How can a small protein grip a surface where greasy side chains and an exposed strand lie among positively charged arginines? That is the problem posed by this site on the sulfur relay protein TusD/DsrE from Idiomarinaceae.

Target sequence: MSKLCLVLQRSINEASFSERALRFARQAVSEGHQLNCVFFYRQSVDHAQNNLNGDSKALQQQWQSFSQQSQVPLVACHTVAERLNINDFAEGFEDSGLTALVAAMAQADRTLQF

Starting 90-residue minibinder: GLKKTIEKIEKLFEEAEKQEDAGIVPQVELEFDNGNTMQIWLNNIFSEDGFAGVVVKDKNGEEILPDALDEDLTPEEYKEKILELVKKYQ

The two are predicted to dock like this:
Amino acid sequence: MSKLCLVLQRSINEASFSERALRFARQAVSEGHQLNCVFFYRQSVDHAQNNLNGDSKALQQQWQSFSQQSQVPLVACHTVAERLNINDFAEGFEDSGLTALVAAMAQADRTLQF
Amino acid sequence: GLKKTIEKIEKLFEEAEKQEDAGIVPQVELEFDNGNTMQIWLNNIFSEDGFAGVVVKDKNGEEILPDALDEDLTPEEYKEKILELVKKYQ
């Protein structure tokens, strides 16, 4: 059992990166690893948007379902969200900063970025 | 000593430069003679939106500095700031 922190970097529109991260997160939890959070940084903060549609909305819903089932927080970077004009986060996404990410990394055995 | 600490930090930056995509975030833990420890993470510091994370703990394991060094720095600026923190806490 390992303690893990995940950081996503790519836009939800670059779906393959997000889908790979989600598959890893599901597998890690199923194998008994502890994920303390999934942190959305850089362009991936758009995962928290309320106005997604089509395949992107479906992917957002998969992340929300994963979080609800696993109790792993989904945390989007406040500073990046402001820069991208994302002011209201979709249900299930927390608004926090890089200091919270550093705290999560300090509690984890490894931090993985996608 | 300081020379070994600088070598570890240099190796950390070399590791960070090689990691452009998915993978383990480069990290190192430094132990100082006074009992303090410092953990450093480099997240995409060779790109536009990177950051460095630093946690310092005292000899009793109590966190005395958790910080994120902000985006918009060059790798050399990140290194300079990290070295300033090393001088402060060693």

Every structure and outcome here is computed, and none is measured. Each mutant is made from, and compared with, the working design, meaning the best so far.

## Mutant 1

Problem: Is replacing aspartate 21 with glutamate and phenylalanine 51 with leucine likely to harm binding?

Solution: Yes, it is predicted to be very harmful. Binder Asp21 originally forms a salt bridge with target Arg10, while binder Phe51 nestles against target Tyr41, Leu98, Leu101 and Met105. The mutant cannot be placed reliably, and neither replacement can be blamed alone.

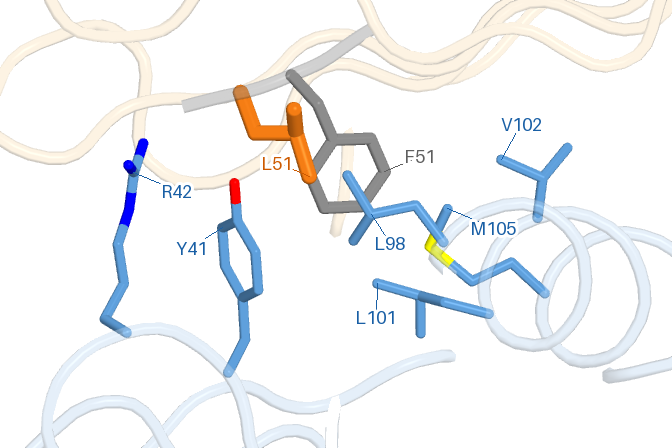
Phenylalanine 51 to leucine near target Tyr41, Leu98 and Met105, with the old side chain gray, the new orange and target residues blue. Here and below, any dashes link polar atoms that lie close in one sampled model; the text follows the consensus of the predictions, so the two can differ.

## Mutant 2

Problem: Would you expect alanine 22 to aspartate to destabilise the complex?

Solution: No, the modelled complex is greatly stabilised, and this becomes the working design. Binder Asp22 keeps alanine's contact with target Phe114 and adds a salt bridge to target Arg20, so charge pairing probably helps. Binder Asp72 also gains a bridge to target Arg42.

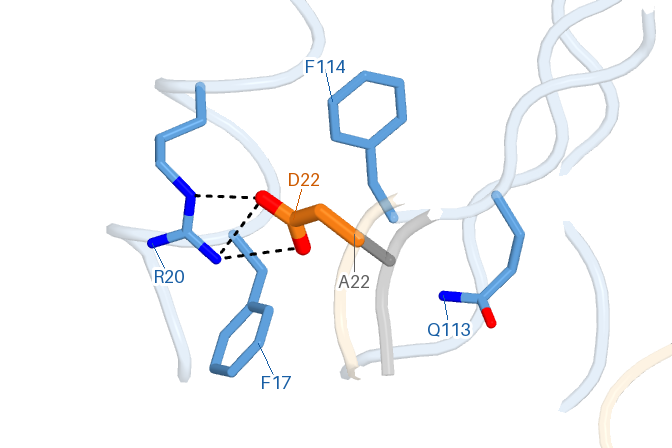
Alanine 22 to aspartate, with target Arg20 and Phe114.

## Mutant 3

Problem: Choose one label for phenylalanine 51 to arginine: beneficial, detrimental or neutral.

Solution: Severely detrimental, by prediction. No dependable bound arrangement emerges, plausibly because a charged group suits the ring's hydrophobic surroundings poorly.

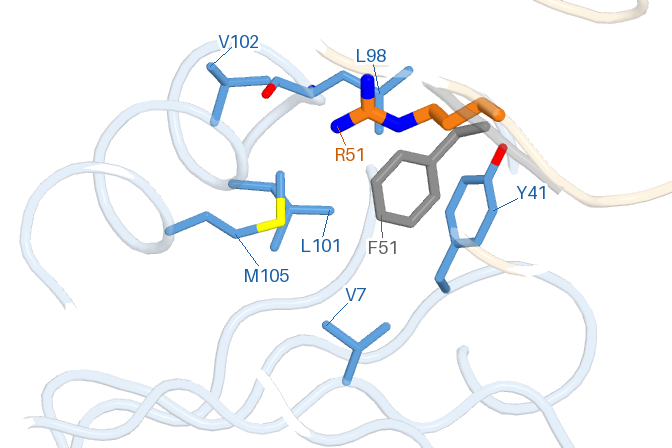
Phenylalanine 51 to arginine, overlaid on the earlier pose beside target Tyr41, Leu101 and Met105.

## Mutant 4

Problem: Does aspartate 72 to glutamine make this a weaker binder?

Solution: Not weaker, just about equivalent in the prediction, and it is not kept. Binder Gln72 only grazes target Arg42, but binder Asp49 takes over the salt bridge, which may compensate.

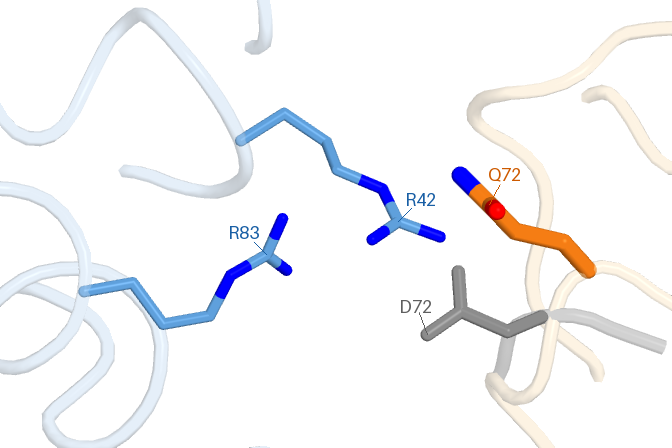
Aspartate 72 to glutamine, with target Arg42 and Arg83.

## Mutant 5

Problem: Does aspartate 49 to asparagine, with glutamate 71 to leucine, improve affinity?

Solution: No, predicted affinity drops sharply. Binder position 49 loses backbone hydrogen bonds to target Gln9 and Arg42. Binder position 71 loses its hold on target Tyr41, Arg83 and Leu98, and the binder shifts. Removing two acids beside arginines may be the cause.

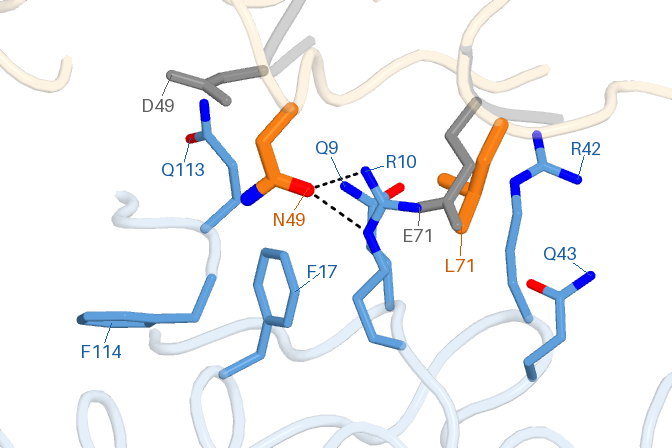
Aspartate 49 to asparagine and glutamate 71 to leucine, with the old binder overlaid on the new pose near target Gln9, Arg10 and Arg42.

## Mutant 6

Problem: Is tryptophan 41 to leucine likely to harm binding?

Solution: Yes, harm is predicted. Binder Trp41 rests on target Met105 and Ala106, whereas leucine reaches only Met105. The smaller side chain probably covers this helix less well.

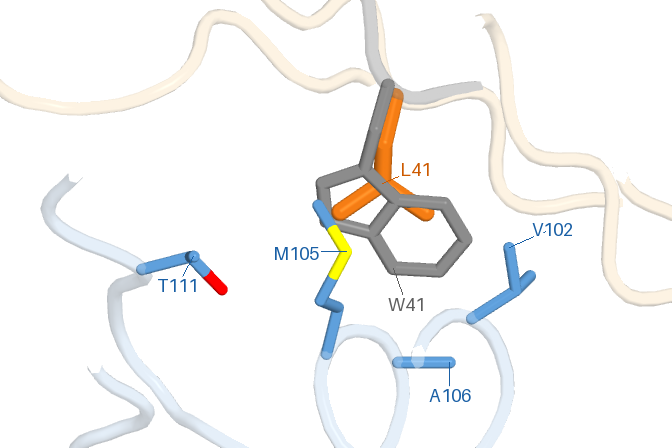
Tryptophan 41 to leucine, with target Met105 and Ala106.

## Mutant 7

Problem: Would you expect tryptophan 41 to tyrosine, with proline 66 to asparagine, to destabilise the complex?

Solution: No, stabilisation is predicted, and both replacements are carried forward. Binder Tyr41 keeps an aromatic ring against target Met105. Where proline makes no lasting contact, binder Asn66 hydrogen-bonds to the backbone of target Thr99 and touches Val102. This foothold may explain the gain, though neither replacement is tested alone.

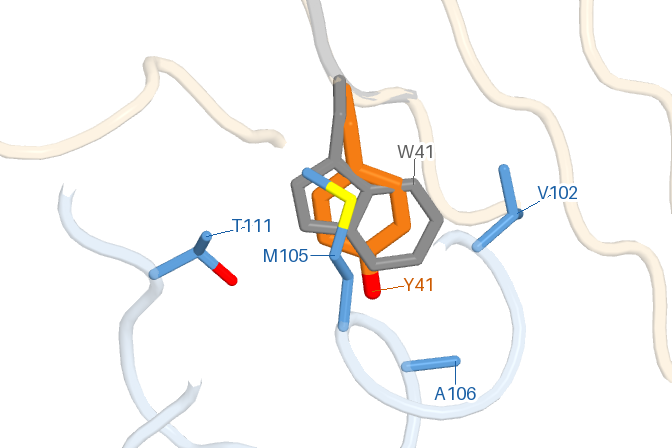
Tryptophan 41 to tyrosine, with target Val102, Met105 and Ala106.

## Mutant 8

Problem: Is tyrosine 41 to arginine, with asparagine 44 to glycine, beneficial, detrimental or neutral?

Solution: Detrimental, as computed. Binder Arg41 still meets target Met105 and adds a hydrogen bond to its backbone, but binder Gly44 gives up asparagine's bonds to target Gln9 and Gln113. That loss may outweigh the gain, though either replacement could be responsible.

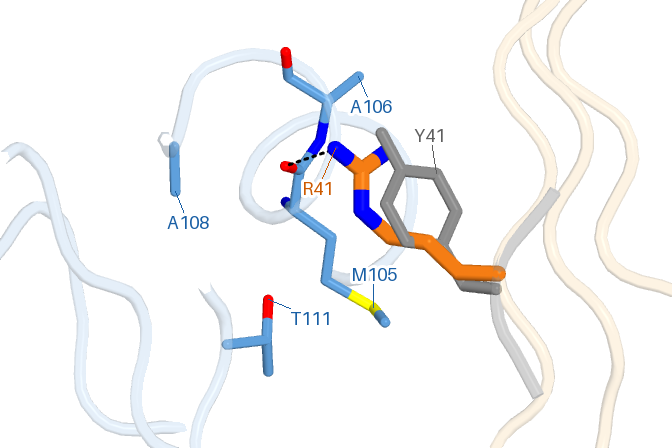
Tyrosine 41 to arginine, with target Met105 and Ala106.

## Mutant 9

Problem: Might glycine 23 to aspartate weaken the binder?

Solution: No, predicted binding is roughly equivalent, and glycine stays. Both residues make the same main-chain hydrogen bond with target Gln113, and the added acid finds no partner.

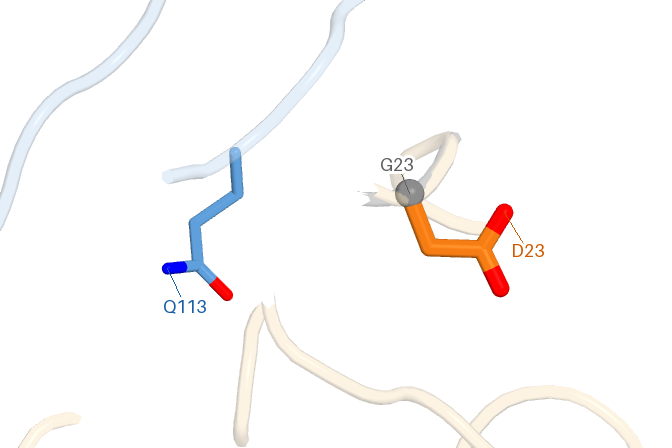
Glycine 23 to aspartate, with target Gln113.

## Mutant 10

Problem: Does glycine 53 to tryptophan, with alanine 68 to glutamine, improve affinity?

Solution: No, modelled affinity falls steeply. Binder Trp53 gains contact with target Leu98, Thr99 and Val102, but binder Gln68 loses alanine's close fit there. The salt bridges to target Arg10 and Arg20 also vanish, suggesting that added bulk disturbs the wider interface.

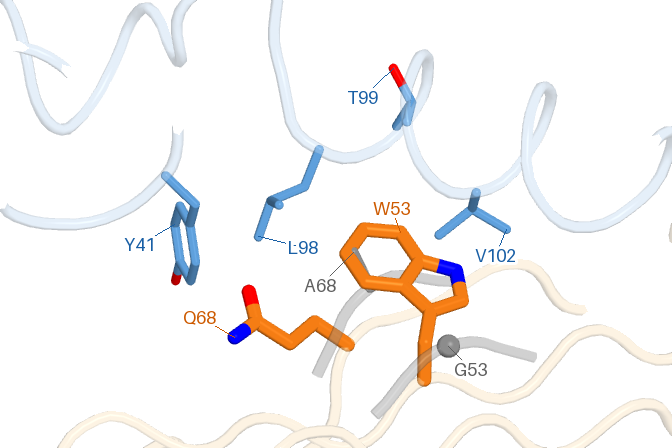
Glycine 53 to tryptophan and alanine 68 to glutamine, with target Leu98, Thr99 and Val102.

## Mutant 11

Problem: Is aspartate 21 to glutamate, with valine 25 to threonine, likely to harm binding?

Solution: Yes, the pair is predicted to be harmful. Binder Glu21 keeps the bridge to target Arg10 but loses Phe17 and Gln113. Binder Thr25 retains valine's contacts and adds a hydrogen bond to target Gln113. The longer acid may fit less well, but its effect is not isolated.

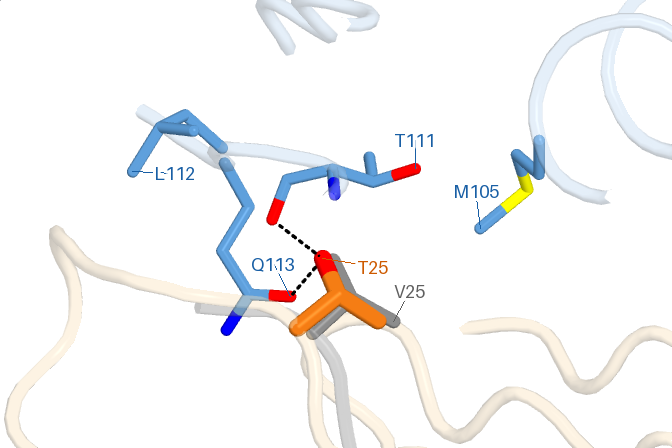
Valine 25 to threonine, with target Met105, Thr111 and Gln113.

## Mutant 12

Problem: Would you expect aspartate 72 to asparagine to destabilise the complex?

Solution: Yes, the modelled complex is destabilised. The salt bridge to target Arg42 becomes a hydrogen bond, and contacts elsewhere rearrange. Charge alone cannot explain this, since glutamine is tolerated in an earlier working design. There binder Asp49 supplies a new bridge, whereas here it is already engaged.

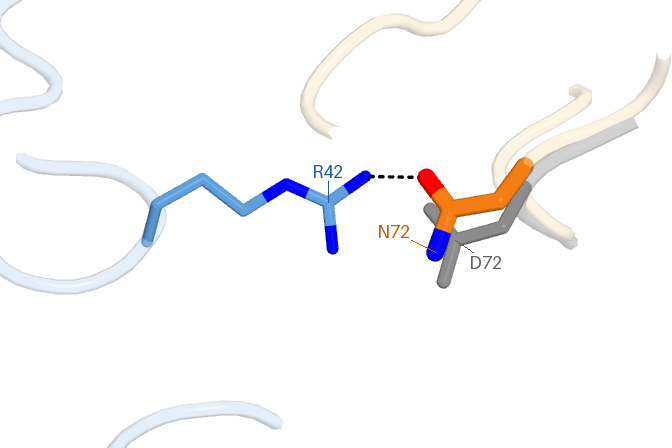
Aspartate 72 to asparagine, with target Arg42.

## Mutant 13

Problem: Choose a label for phenylalanine 51 to glutamine: beneficial, detrimental or neutral.

Solution: Strongly detrimental, by prediction. Binder Gln51 still touches target Tyr41 but loses Leu98, Leu101 and Met105. A polar amide seems a poor match for this greasy patch.

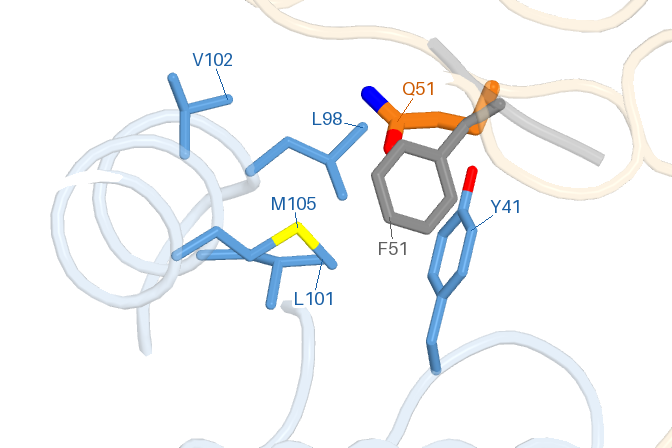
Phenylalanine 51 to glutamine, with target Tyr41, Leu98, Leu101 and Met105.

## Mutant 14

Problem: Does asparagine 66 to lysine make this a weaker binder?

Solution: Yes, it is predicted to be weaker. Binder Lys66 leans on target Ala103, abandoning the Thr99 backbone bond and the Val102 contact. The short amide apparently fits this helix better.

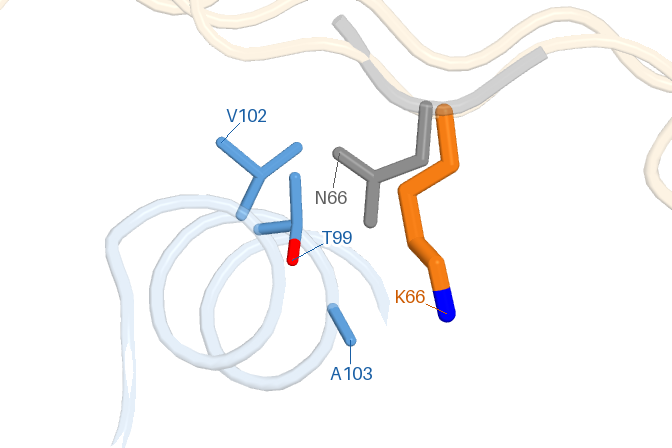
Asparagine 66 to lysine, with target Thr99, Val102 and Ala103.

## Mutant 15

Problem: Does valine 25 to serine improve affinity?

Solution: No, computed affinity drops greatly. Binder Ser25 preserves the main-chain bond with target Thr111 but loses Met105, and hydrogen bonds elsewhere reshuffle. The contacts hardly explain so large a drop; perhaps valine's branched shape steadies the backbone.

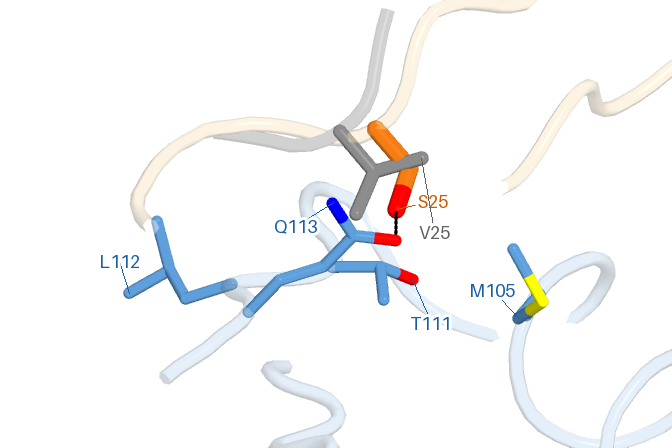
Valine 25 to serine, with target Met105, Thr111 and Gln113.

## Mutant 16

Problem: Is phenylalanine 51 to methionine likely to harm binding?

Solution: No, a benefit is predicted, and methionine is kept. Binder Met51 holds target Tyr41, Leu101 and Met105, though not Leu98. Binder Gly50 and Glu71 gain hydrogen bonds to target Tyr41, and Glu71 bridges to target Arg42. A flexible hydrophobic chain may let these loops settle.

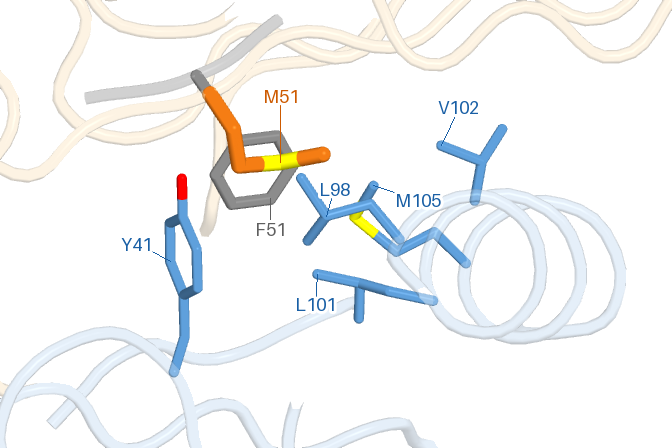
Phenylalanine 51 to methionine, with target Tyr41, Leu101 and Met105.

## What the target wants

Mutant 16 is the best overall, predicted to be far better than the start. It carries alanine 22 to aspartate, tryptophan 41 to tyrosine, phenylalanine 51 to methionine and proline 66 to asparagine.

Final sequence: GLKKTIEKIEKLFEEAEKQEDDGIVPQVELEFDNGNTMQIYLNNIFSEDGMAGVVVKDKNGEEILNDALDEDLTPEEYKEKILELVKKYQ

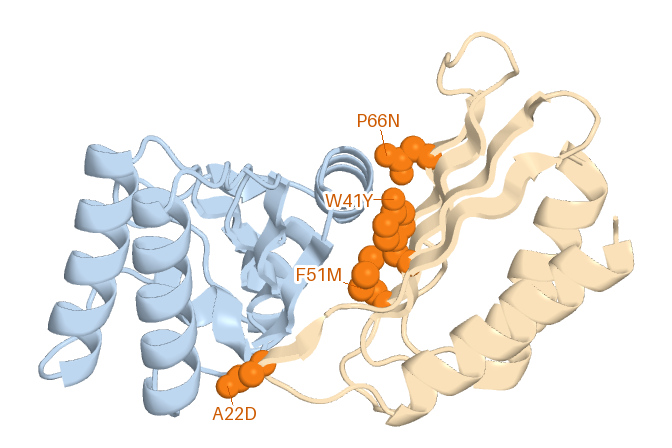
The final complex, with the target pale blue, the binder pale orange and the replaced side chains as orange spheres.

The predictions favor a binder whose residues 22, 23 and 25 pair their backbone with the target strand bearing Thr111 and Gln113, with valine at 25. Against the target helix around Met105, they favor flexible, hydrophobic methionine at binder position 51, asparagine at 66 and probably an aromatic ring at 41.

Around this core, they favor acids facing arginines: binder Asp21 and Asp22 meet target Arg10 and Arg20, while binder Glu71 and Asp72 meet target Arg42, with Glu71 also reaching Arg83. Support for keeping binder Asp21, Asn44, Asp49 and Glu71 comes only from paired replacements.

On the binder, the predictions argue against polar or charged residues at 51, serine at 25, leucine at 41, lysine at 66, asparagine at 72, and enlarging 53 and 68 together.